# Notebook: a nanobody against an antibiotic biosynthesis monooxygenase

The target is an antibiotic biosynthesis monooxygenase from Methylobacteriaceae, and the chain used here may be one domain of it. The binder is a nanobody, a single antibody domain that reaches its target mainly through three loops, CDR1 to CDR3. Every structure and every effect on binding below is computed, taken from a structure prediction model's view of the interface, and none is measured.

Target sequence: MKSNTRKQVEAEIIRTMAEAQDAGLGDGIEAARRAFPGVPDVVLYECWTNLDTQRTEAWWQTIERTIDVEVIRSALQATGQTPT

Starting binder sequence: QVKLQQSGGGLVQPGGSLRLSCAASESISSAKGVGWYRQAPGNQRELVATILRSGSIFYADSVKGRFTISRDNAKNTVYLQMNNLEPGDTAVYYCNLRKRILGRPSAEYWGQGTQVTVSS

Here is the predicted structure of the unmutated complex.
Amino acid sequence: MKSNTRKQVEAEIIRTMAEAQDAGLGDGIEAARRAFPGVPDVVLYECWTNLDTQRTEAWWQTIERTIDVEVIRSALQATGQTPT
Amino acid sequence: QVKLQQSGGGLVQPGGSLRLSCAASESISSAKGVGWYRQAPGNQRELVATILRSGSIFYADSVKGRFTISRDNAKNTVYLQMNNLEPGDTAVYYCNLRKRILGRPSAEYWGQGTQVTVSS
């Protein structure tokens, strides 16, 4: 079981990576290294993989929600066009 | 389905060098990451080195300065150059590839493993 302090630091690393990604600054690894210079590479990589998993899952749920707008989907199928 | 063909490995004396190769059946240039893990008997599989699509590289502290990961995108191959080998490097080494697949968060693919033995 991770300590609250470890969980807090890992959350800050992930937030730093996420903010850099949202700003179009690549994968966020350099931003995290600058902000947390004493963190071992294995921890940074684990944080990155956790963020990547979270964002992939959120993206997938967004796709599922979009597909589940079934009324709109059905109407668009009748026209043969994809949603805009 | 990505297939990973590993080569290299074997028995070497302390201080020796080996180069591991892992050829992928699909393009590695679009993979999220490719790399190497190892597992000694009785231990958990641990990261050795990985290189991300962006070019960012990670090494376990125990191998920094001795091991070098590289890739050749044209050959769909990732390499691990292992120098100054120590008995503690004895393990089965696995090639790993992380890939986004449609409809799934991500997928990991593993090679069959190759034994590296550093005899004292």

Residues are numbered sequentially along each chain shown, not by an antibody scheme.

The site lies mostly on target helices, with Asp27 in a loop at one edge. It mixes two characters. Tyr45, Trp48, Trp59 and Trp60 offer broad aromatic surfaces, while Asp27, Glu30, Asp41 and Asp52 make it acidic. In the starting model, the binder's CDR2 covers Asp27, Ile29 and Tyr45, its CDR3 reaches Thr49 and Thr56, and its Lys32 and Lys64 form salt bridges with the target's Asp52 and Asp41.

Each round makes one or two changes to the parent, the best design so far.

## CDR2 at the Asp27 edge, and the CDR3 arm

Round 1 puts leucine in place of Ser56 and histidine in place of Tyr59, both in CDR2. Placed in the parent, the pair is predicted to shift binding unfavorably, so the parent stays. Ser56 hydrogen-bonds to the target's Asp27 and rests against Ile29; Tyr59 uses its backbone to hydrogen-bond to Asp41. The variant's own contacts cannot be read with confidence. One likely cost is that leucine's side chain cannot replace the serine's hydrogen bond, though the two changes are not separated.

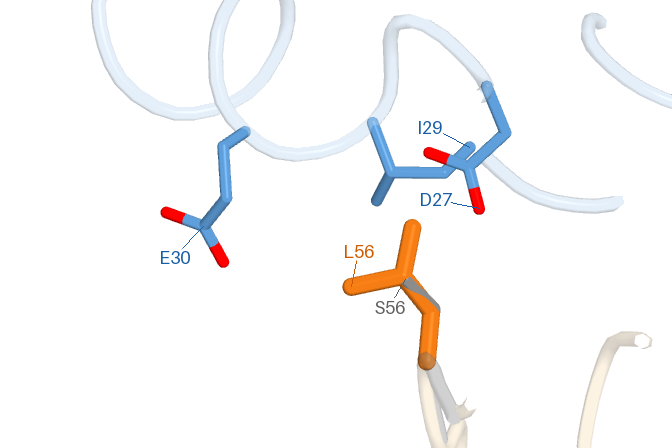
Leucine (orange) in place of the binder's Ser56 (gray), laid onto the earlier design's pose, with the target's Asp27, Ile29 and Glu30 in blue. Here and below, any dashes link polar atoms that lie close in one sampled model; only those that persist from model to model count as bonds in the text.

Round 2 puts aspartate in place of Ser54 in CDR2 and methionine in place of Arg98 in CDR3. Relative to the parent, this pair is predicted to bind worse, and it is not kept. In the parent, Ser54 hydrogen-bonds to the target's Asp27 and Arg98 lies against Thr49. The model gives no reliable placement for the new side chains. Both changes make the binder more negative beside an acidic surface, which may be why the prediction falls.

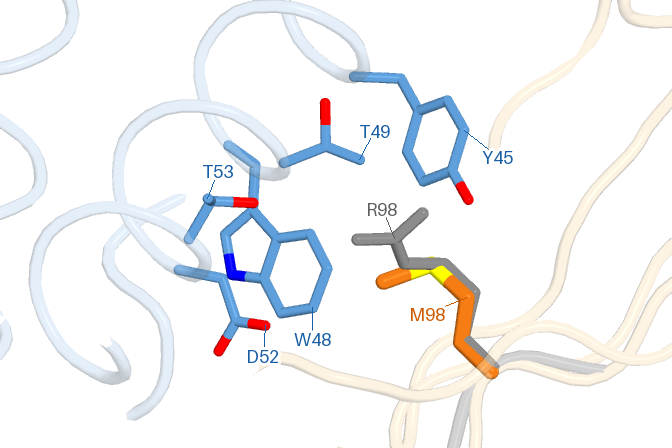
Methionine in place of the binder's Arg98, laid onto the earlier design's pose, near the target's Tyr45, Trp48, Thr49, Asp52 and Thr53.

Round 3 puts phenylalanine in place of Tyr59 and tyrosine in place of Gly103, in CDR3. With both made, the target is expected to find the binder a tighter partner, and the pair becomes part of the new parent. At position 59 the contact is unchanged, since the hydrogen bond to the target's Asp41 comes from the backbone. At 103, a glycine that hardly met the target's Trp60 gives way to a tyrosine lying against it. The added aromatic surface is the likelier source of the gain, but the changes were made together.

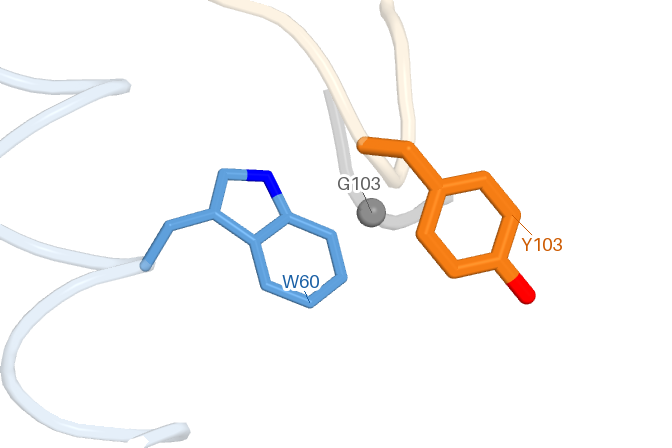
Tyrosine in place of the binder's Gly103, with the target's Trp60.

Round 4 puts valine in place of Ser54 and glutamine in place of Leu102, in CDR3. The computed verdict on this pair is likely worse than that on the parent, which stands. Ser54 again starts with its hydrogen bond to the target's Asp27, and Leu102 starts against Trp60. Neither replacement settles into a trustworthy position. Each swaps polarity the wrong way for its neighbor, it seems: a greasy side chain by an acid, a polar one by an aromatic ring.

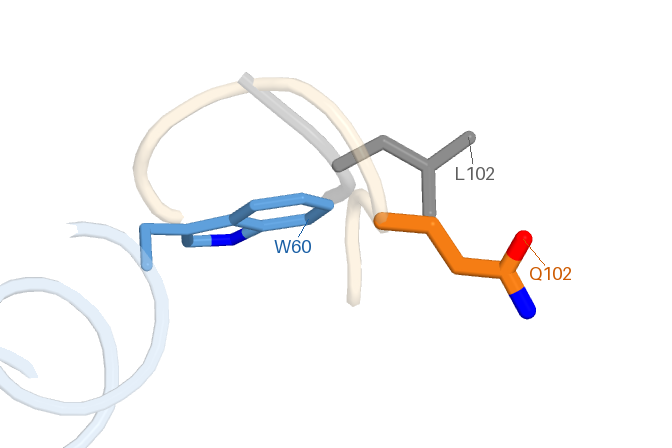
Glutamine in place of the binder's Leu102, with the target's Trp60.

Round 5 puts aspartate in place of both Thr50 in CDR2 and Arg104 in CDR3. Once these are made, the binder is predicted to grip the target far more loosely than the parent does, and they are dropped. Thr50 sits against the target's Tyr45, while Arg104 only grazes Thr56 and Trp60. No dependable contacts can be read for the variant. Two new negative charges, one of them replacing a positive one, probably suit this acidic site badly.

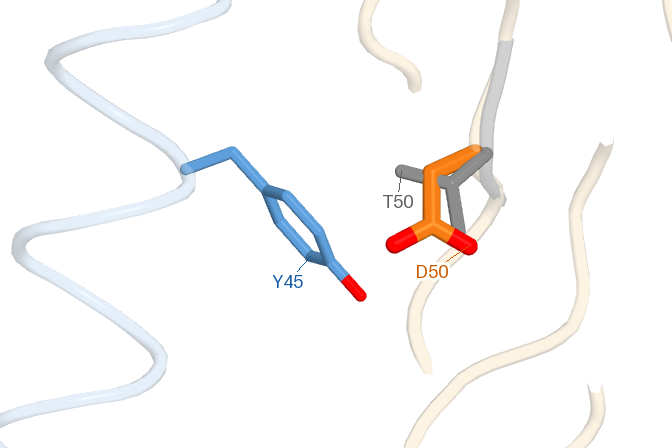
Aspartate in place of the binder's Thr50, laid onto the earlier design's pose, near the target's Tyr45.

## The backbone contacts of CDR2, and its serines

Round 6 puts valine in place of Ile57 and tyrosine back in place of Phe59. Placed in the parent, the pair is predicted to leave binding about where it was, so the parent keeps Ile57 and Phe59. Both residues meet the target through their backbones, 57 at Arg33 and 59 at Asp41, and both hydrogen bonds survive. That fits the flat result: these side chains can change while the contact stays.

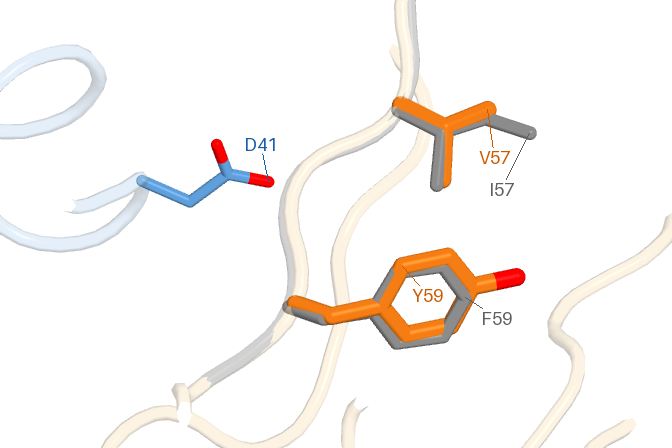
Valine in place of the binder's Ile57 and tyrosine in place of Phe59, with the old binder laid onto the new pose, near the target's Asp41.

Round 7 puts leucine in place of Ser54 and glycine in place of Ser56. Relative to the parent, the double change is predicted to bind worse, and it is set aside. Both serines hydrogen-bond to the target's Asp27 in the parent. The model is unsure where the altered loop sits, but neither new side chain can form such a bond, a plausible reason for the loss. Which serine matters more is not shown.

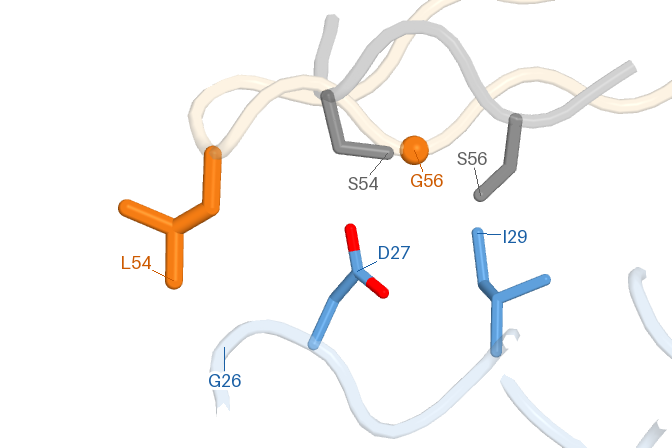
Glycine in place of the binder's Ser56 and leucine in place of Ser54, near the target's Gly26, Asp27 and Ile29.

Round 8 puts aspartate in place of Ser56, alone. With this change, the target is expected to find the binder a looser partner, and Ser56 stays. The serine's hydrogen bond to the target's Asp27 is the contact at stake, and the aspartate has no confident placement. In this parent, a negative charge brought close to Asp27 would likely be repelled.

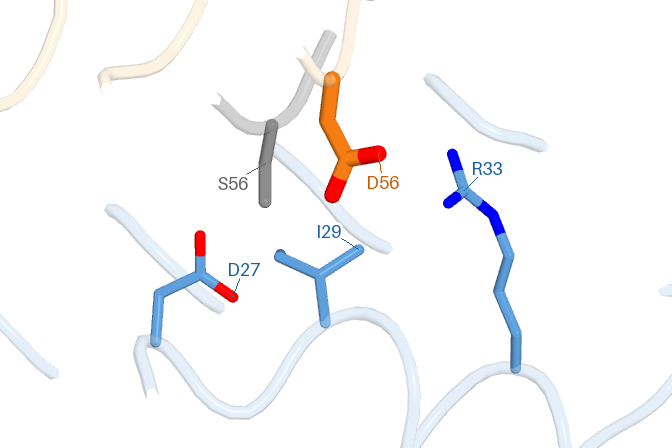
Aspartate in place of the binder's Ser56, near the target's Asp27, Ile29 and Arg33.

Round 9 puts valine in place of Leu52 and phenylalanine in place of Ile57. The predicted standing of this pair is likely equal to the parent's, and the parent is kept. Leu52 lies against the target's Trp48; valine touches both Trp48 and Tyr45. Position 57 keeps its backbone hydrogen bond to Arg33. The binder also shifts: Arg98 gives up Thr49 but gains Tyr45 and a salt bridge with Glu46, and Lys32 gains a hydrogen bond to Thr53. These gains do not show up in the predicted binding, and the contacts do not say why.

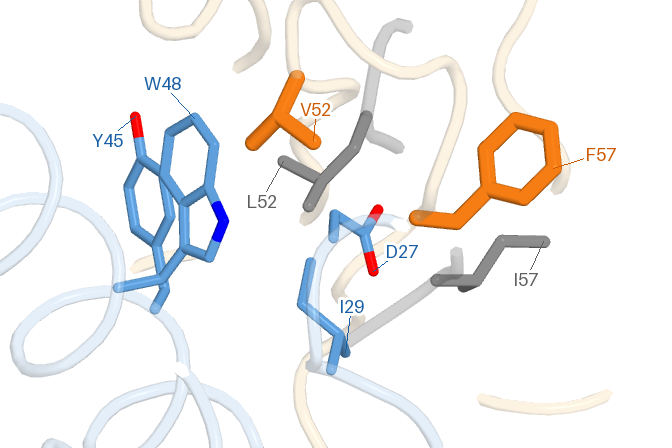
Valine in place of the binder's Leu52 and phenylalanine in place of Ile57, near the target's Asp27, Ile29, Tyr45 and Trp48.

## The aromatic floor and Glu30

Round 10 puts methionine in place of Leu52 and serine in place of Arg104. Once both are made, the binder is predicted to grip the target more tightly than the parent does, and they are carried forward. Leu52 meets only the target's Trp48, whereas methionine covers Ile29, Tyr45 and Trp48. Ser104 rests on Trp59, where Arg104 had little contact, and Pro105 now reaches Trp59 too. Ser56 loses its hydrogen bond to Asp27. The wider nonpolar contact of methionine may outweigh that loss, though Ser104 could share the credit.

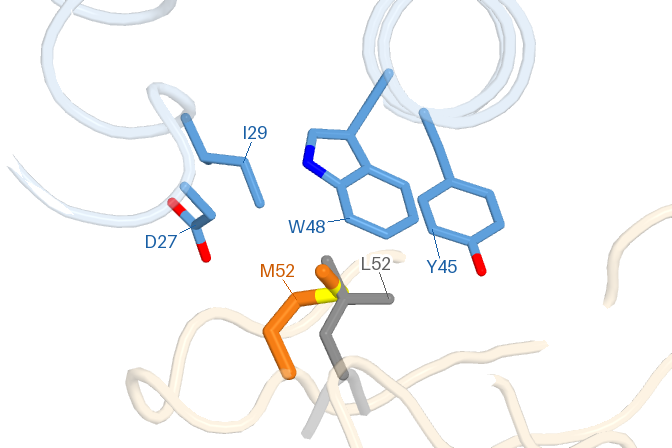
Methionine in place of the binder's Leu52, near the target's Asp27, Ile29, Tyr45 and Trp48.

Round 11 puts valine in place of Thr50 and tyrosine in place of Phe58. Placed in the parent, the pair is predicted to shift binding favorably, and it joins the parent. Valine keeps the threonine's contact with the target's Tyr45. Phe58 touches Ile29, Asp41, Leu44 and Tyr45; Tyr58 gives up the last two, meets Glu30 and Arg33, and hydrogen-bonds to Glu30. Ser54's hydrogen bond to Asp27 and Ile57's to Arg33 disappear. An aromatic ring that also carries a hydroxyl plausibly suits this mixed patch, but the two changes are not separated.

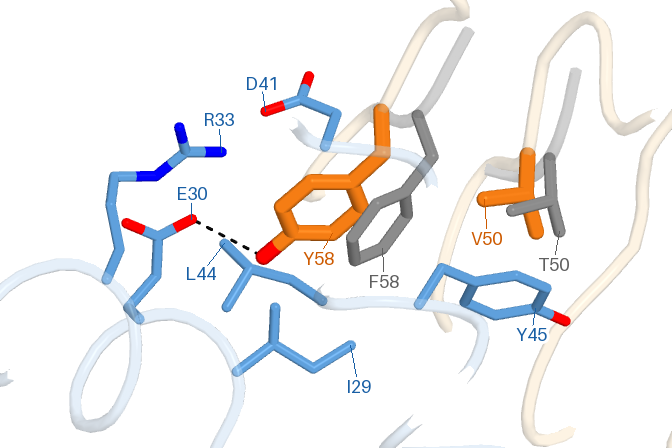
Tyrosine in place of the binder's Phe58 and valine in place of Thr50, near the target's Ile29, Glu30, Arg33, Asp41, Leu44 and Tyr45.

Round 12 puts aspartate in place of Ser56, alone, in this altered parent. Relative to the parent, the change is predicted to improve binding, and Asp56 is kept. The same change fared worse in round 8, but there Ser56 held a hydrogen bond to the target's Asp27; here it has no lasting contact to lose. That may remove the cost. It does not explain the gain, because the one contact listed for Asp56 is an unfavorable closeness to Glu30, of like charge.

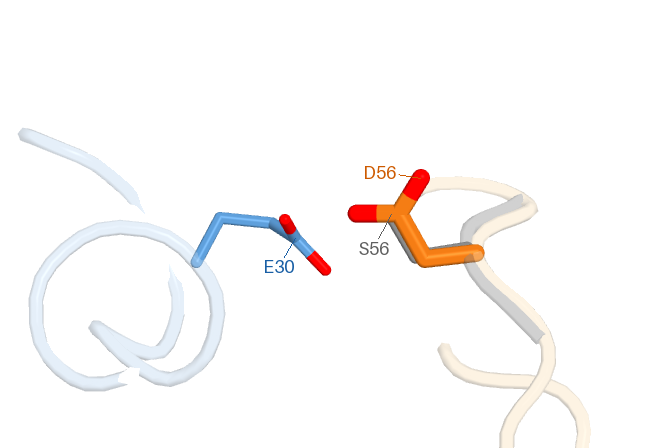
Aspartate in place of the binder's Ser56, with the target's Glu30.

## Tyr58 and the tip of CDR3

Round 13 puts arginine in place of Tyr58 and alanine in place of Pro105. With both made, the target is expected to find the binder a much looser partner, and the parent stands. Arg58 gains salt bridges with the target's Glu30 and Asp41, but it comes close to the like-charged Arg33 and no longer touches Ile29. Ala105 keeps Trp59 and loses Thr56 and Trp60. The new salt bridges evidently do not make up for the rest, perhaps because nonpolar contact is lost at both positions.

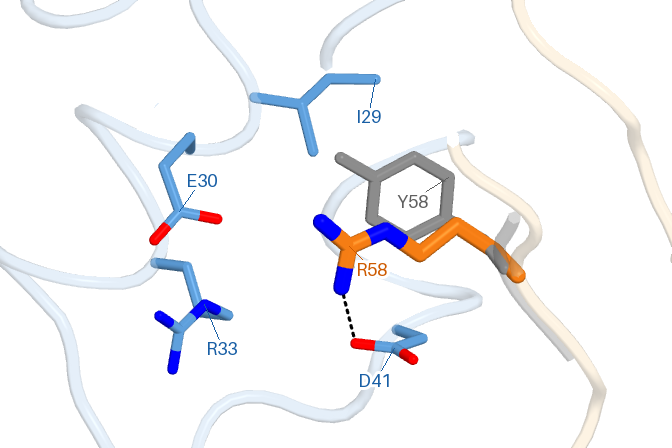
Arginine in place of the binder's Tyr58, near the target's Ile29, Glu30, Arg33 and Asp41.

Round 14 puts glutamate in place of Asp56 and isoleucine in place of Ser106. The computed verdict on the pair is likely worse than the parent's, and neither is kept. Glu56 remains near the target's Glu30, as Asp56 was. Ser106 hydrogen-bonds to Asp52, and through its backbone to Thr56; Ile106 hardly meets the target. The pose moves, and Ser104 and Pro105 leave Trp59. Isoleucine is bulkier and cannot replace the serine's side-chain hydrogen bond, a likely part of the cost.

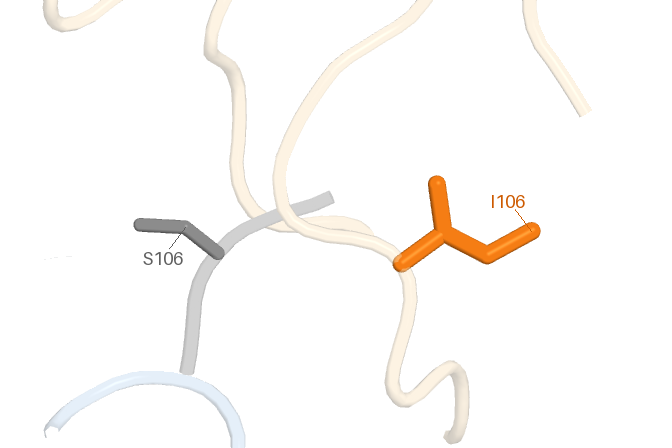
Isoleucine in place of the binder's Ser106, with the old binder laid onto the new pose and no target residue close enough to be drawn.

Round 15 puts arginine in place of Tyr58 again, now with isoleucine in place of Pro105. Once these are made, the binder is predicted to grip the target far more loosely than the parent does, and they are dropped. Arg58 forms a salt bridge with the target's Glu30, still near Arg33 and without Ile29. Ile105 keeps both Trp59 and Trp60, losing only Thr56. With more of the contact at 105 preserved and the fall still large, suspicion leans toward Arg58, without proof.

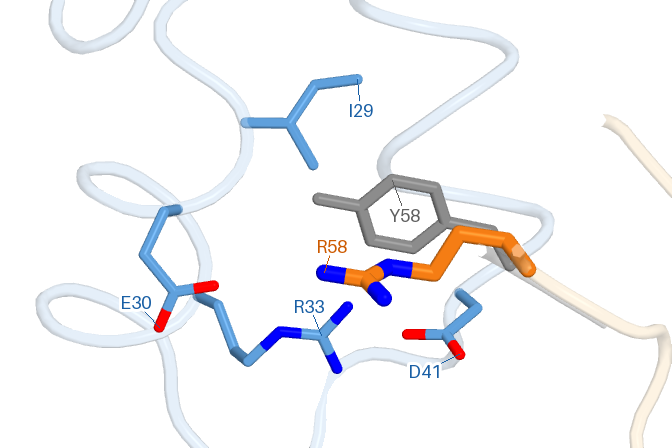
Arginine in place of the binder's Tyr58, near the target's Ile29, Glu30, Arg33 and Asp41.

Round 16 puts asparagine in place of Ser106, alone. Placed in the parent, it is predicted to shift binding unfavorably, and Ser106 stays. Asparagine is polar too, yet it makes no lasting contact, so the hydrogen bonds to the target's Asp52 and Thr56 are gone. Ser104 and Pro105 also leave Trp59, while Ile101 moves onto Thr56 and Trp59. The larger side chain probably fits less well here.

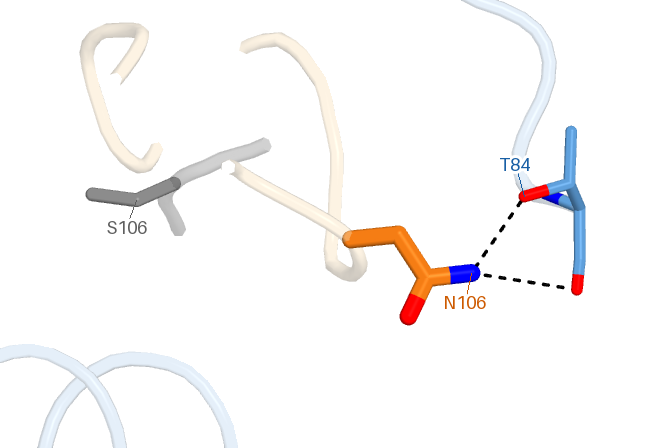
Asparagine in place of the binder's Ser106, with the old binder laid onto the new pose, near the target's Thr84.

## Back to positions 52, 54 and 56

Round 17 puts leucine in place of Met52, alone, restoring the starting residue. Relative to the parent, it is predicted to bind much worse, and Met52 stays. Methionine touches the target's Asp27, Ile29, Tyr45 and Trp48; leucine keeps only Tyr45. Nearby, Tyr58 trades its hydrogen bond to Glu30 for one to Arg33, and the salt bridge between the binder's Lys64 and the target's Asp41 is lost. Leucine is just as nonpolar, so the longer reach of methionine is the likelier difference.

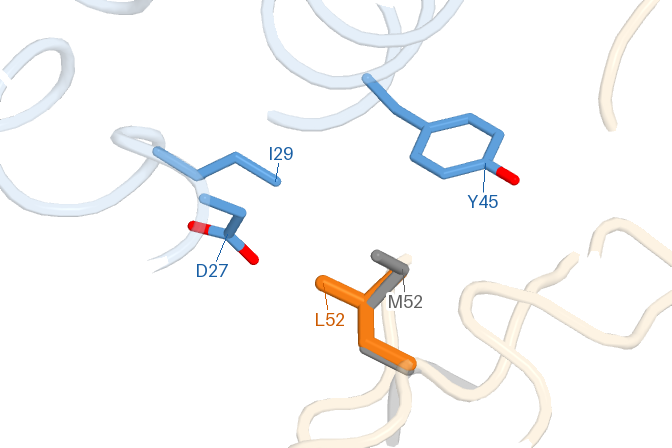
Leucine in place of the binder's Met52, with the old binder laid onto the new pose, near the target's Asp27, Ile29 and Tyr45.

Round 18 puts isoleucine in place of Ser54 and glutamate in place of Asp56. With both made, the target is expected to find the binder a much looser partner, and the parent is unchanged. Ser54 by now only brushes the target's Asp27, and isoleucine has no steady contact. Glu56 lies near both Asp27 and Glu30, where Asp56 is near Glu30 alone. The extra like-charge closeness may contribute, but the listed contacts seem too small to explain so large a fall.

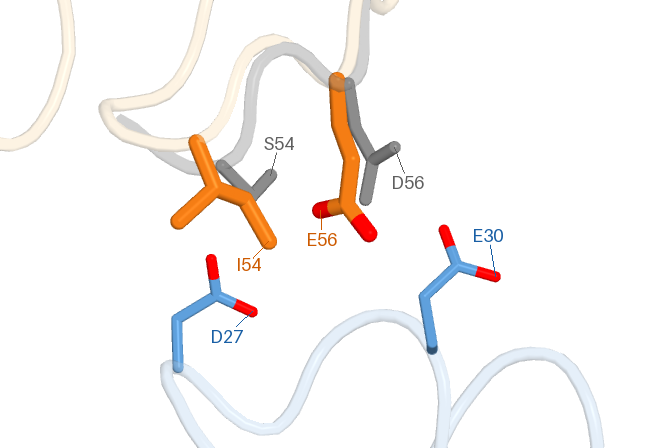
Glutamate in place of the binder's Asp56 and isoleucine in place of Ser54, with the old binder laid onto the new pose, near the target's Asp27 and Glu30.

## The whole interface

The best design overall is the parent set in round 12. It carries Val50, Met52, Asp56, Tyr58, Phe59, Tyr103 and Ser104, and is predicted to bind far better than the starting design. Whether it binds in reality is unknown.

Final binder sequence: QVKLQQSGGGLVQPGGSLRLSCAASESISSAKGVGWYRQAPGNQRELVAVIMRSGDIYFADSVKGRFTISRDNAKNTVYLQMNNLEPGDTAVYYCNLRKRILYSPSAEYWGQGTQVTVSS

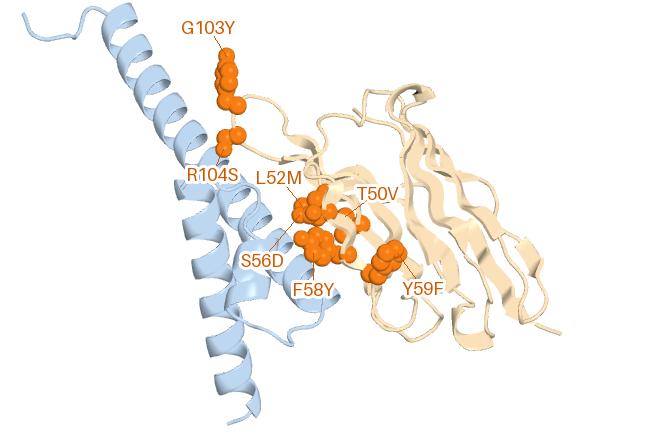
The whole final complex, target in pale blue and binder in pale orange, with the side chains that differ from the start as orange spheres.

## What this target wants from a binder

The predictions favor a nonpolar CDR2 floor over the target's Tyr45 and Trp48. Position 52 is the clearest case: methionine there is favored strongly over leucine when tested alone. Position 50 favors a small, uncharged side chain; valine arrives in a winning pair, aspartate in a heavily losing one.

At 58, the predictions favor tyrosine, which combines ring contact with a hydrogen bond to Glu30. Arginine falls far behind twice, each time alongside a change at 105. Positions 57 and 59 work through their backbones and tolerate some side-chain swaps, though histidine at 59 appears in a losing pair.

Near Asp27 and Glu30, context decides. Aspartate at 56 loses while serine holds Asp27 and wins once that bond is gone, for reasons the contacts leave open. Glutamate there appears only in losing pairs. Serine at 54 is the cautious choice, since all four replacements sit in losing pairs.

In CDR3, the predictions favor a small serine at 106, where asparagine alone loses. Leucine at 102 and proline at 105 meet the tryptophans, and their replacements appear only in losing pairs. Tyrosine at 103 and serine at 104 each came in with a winning partner, so their own shares are unsettled.

Lys32, Lys64 and Arg98 answer the target's acids with salt bridges in the final model. The lysines are never varied, and methionine at 98 is seen only in a losing pair, so keeping these positive charges is sensible rather than proven. What to avoid, on these predictions, is added negative charge without a tested context, bulk at 106, and trading broad nonpolar contact for a new salt bridge.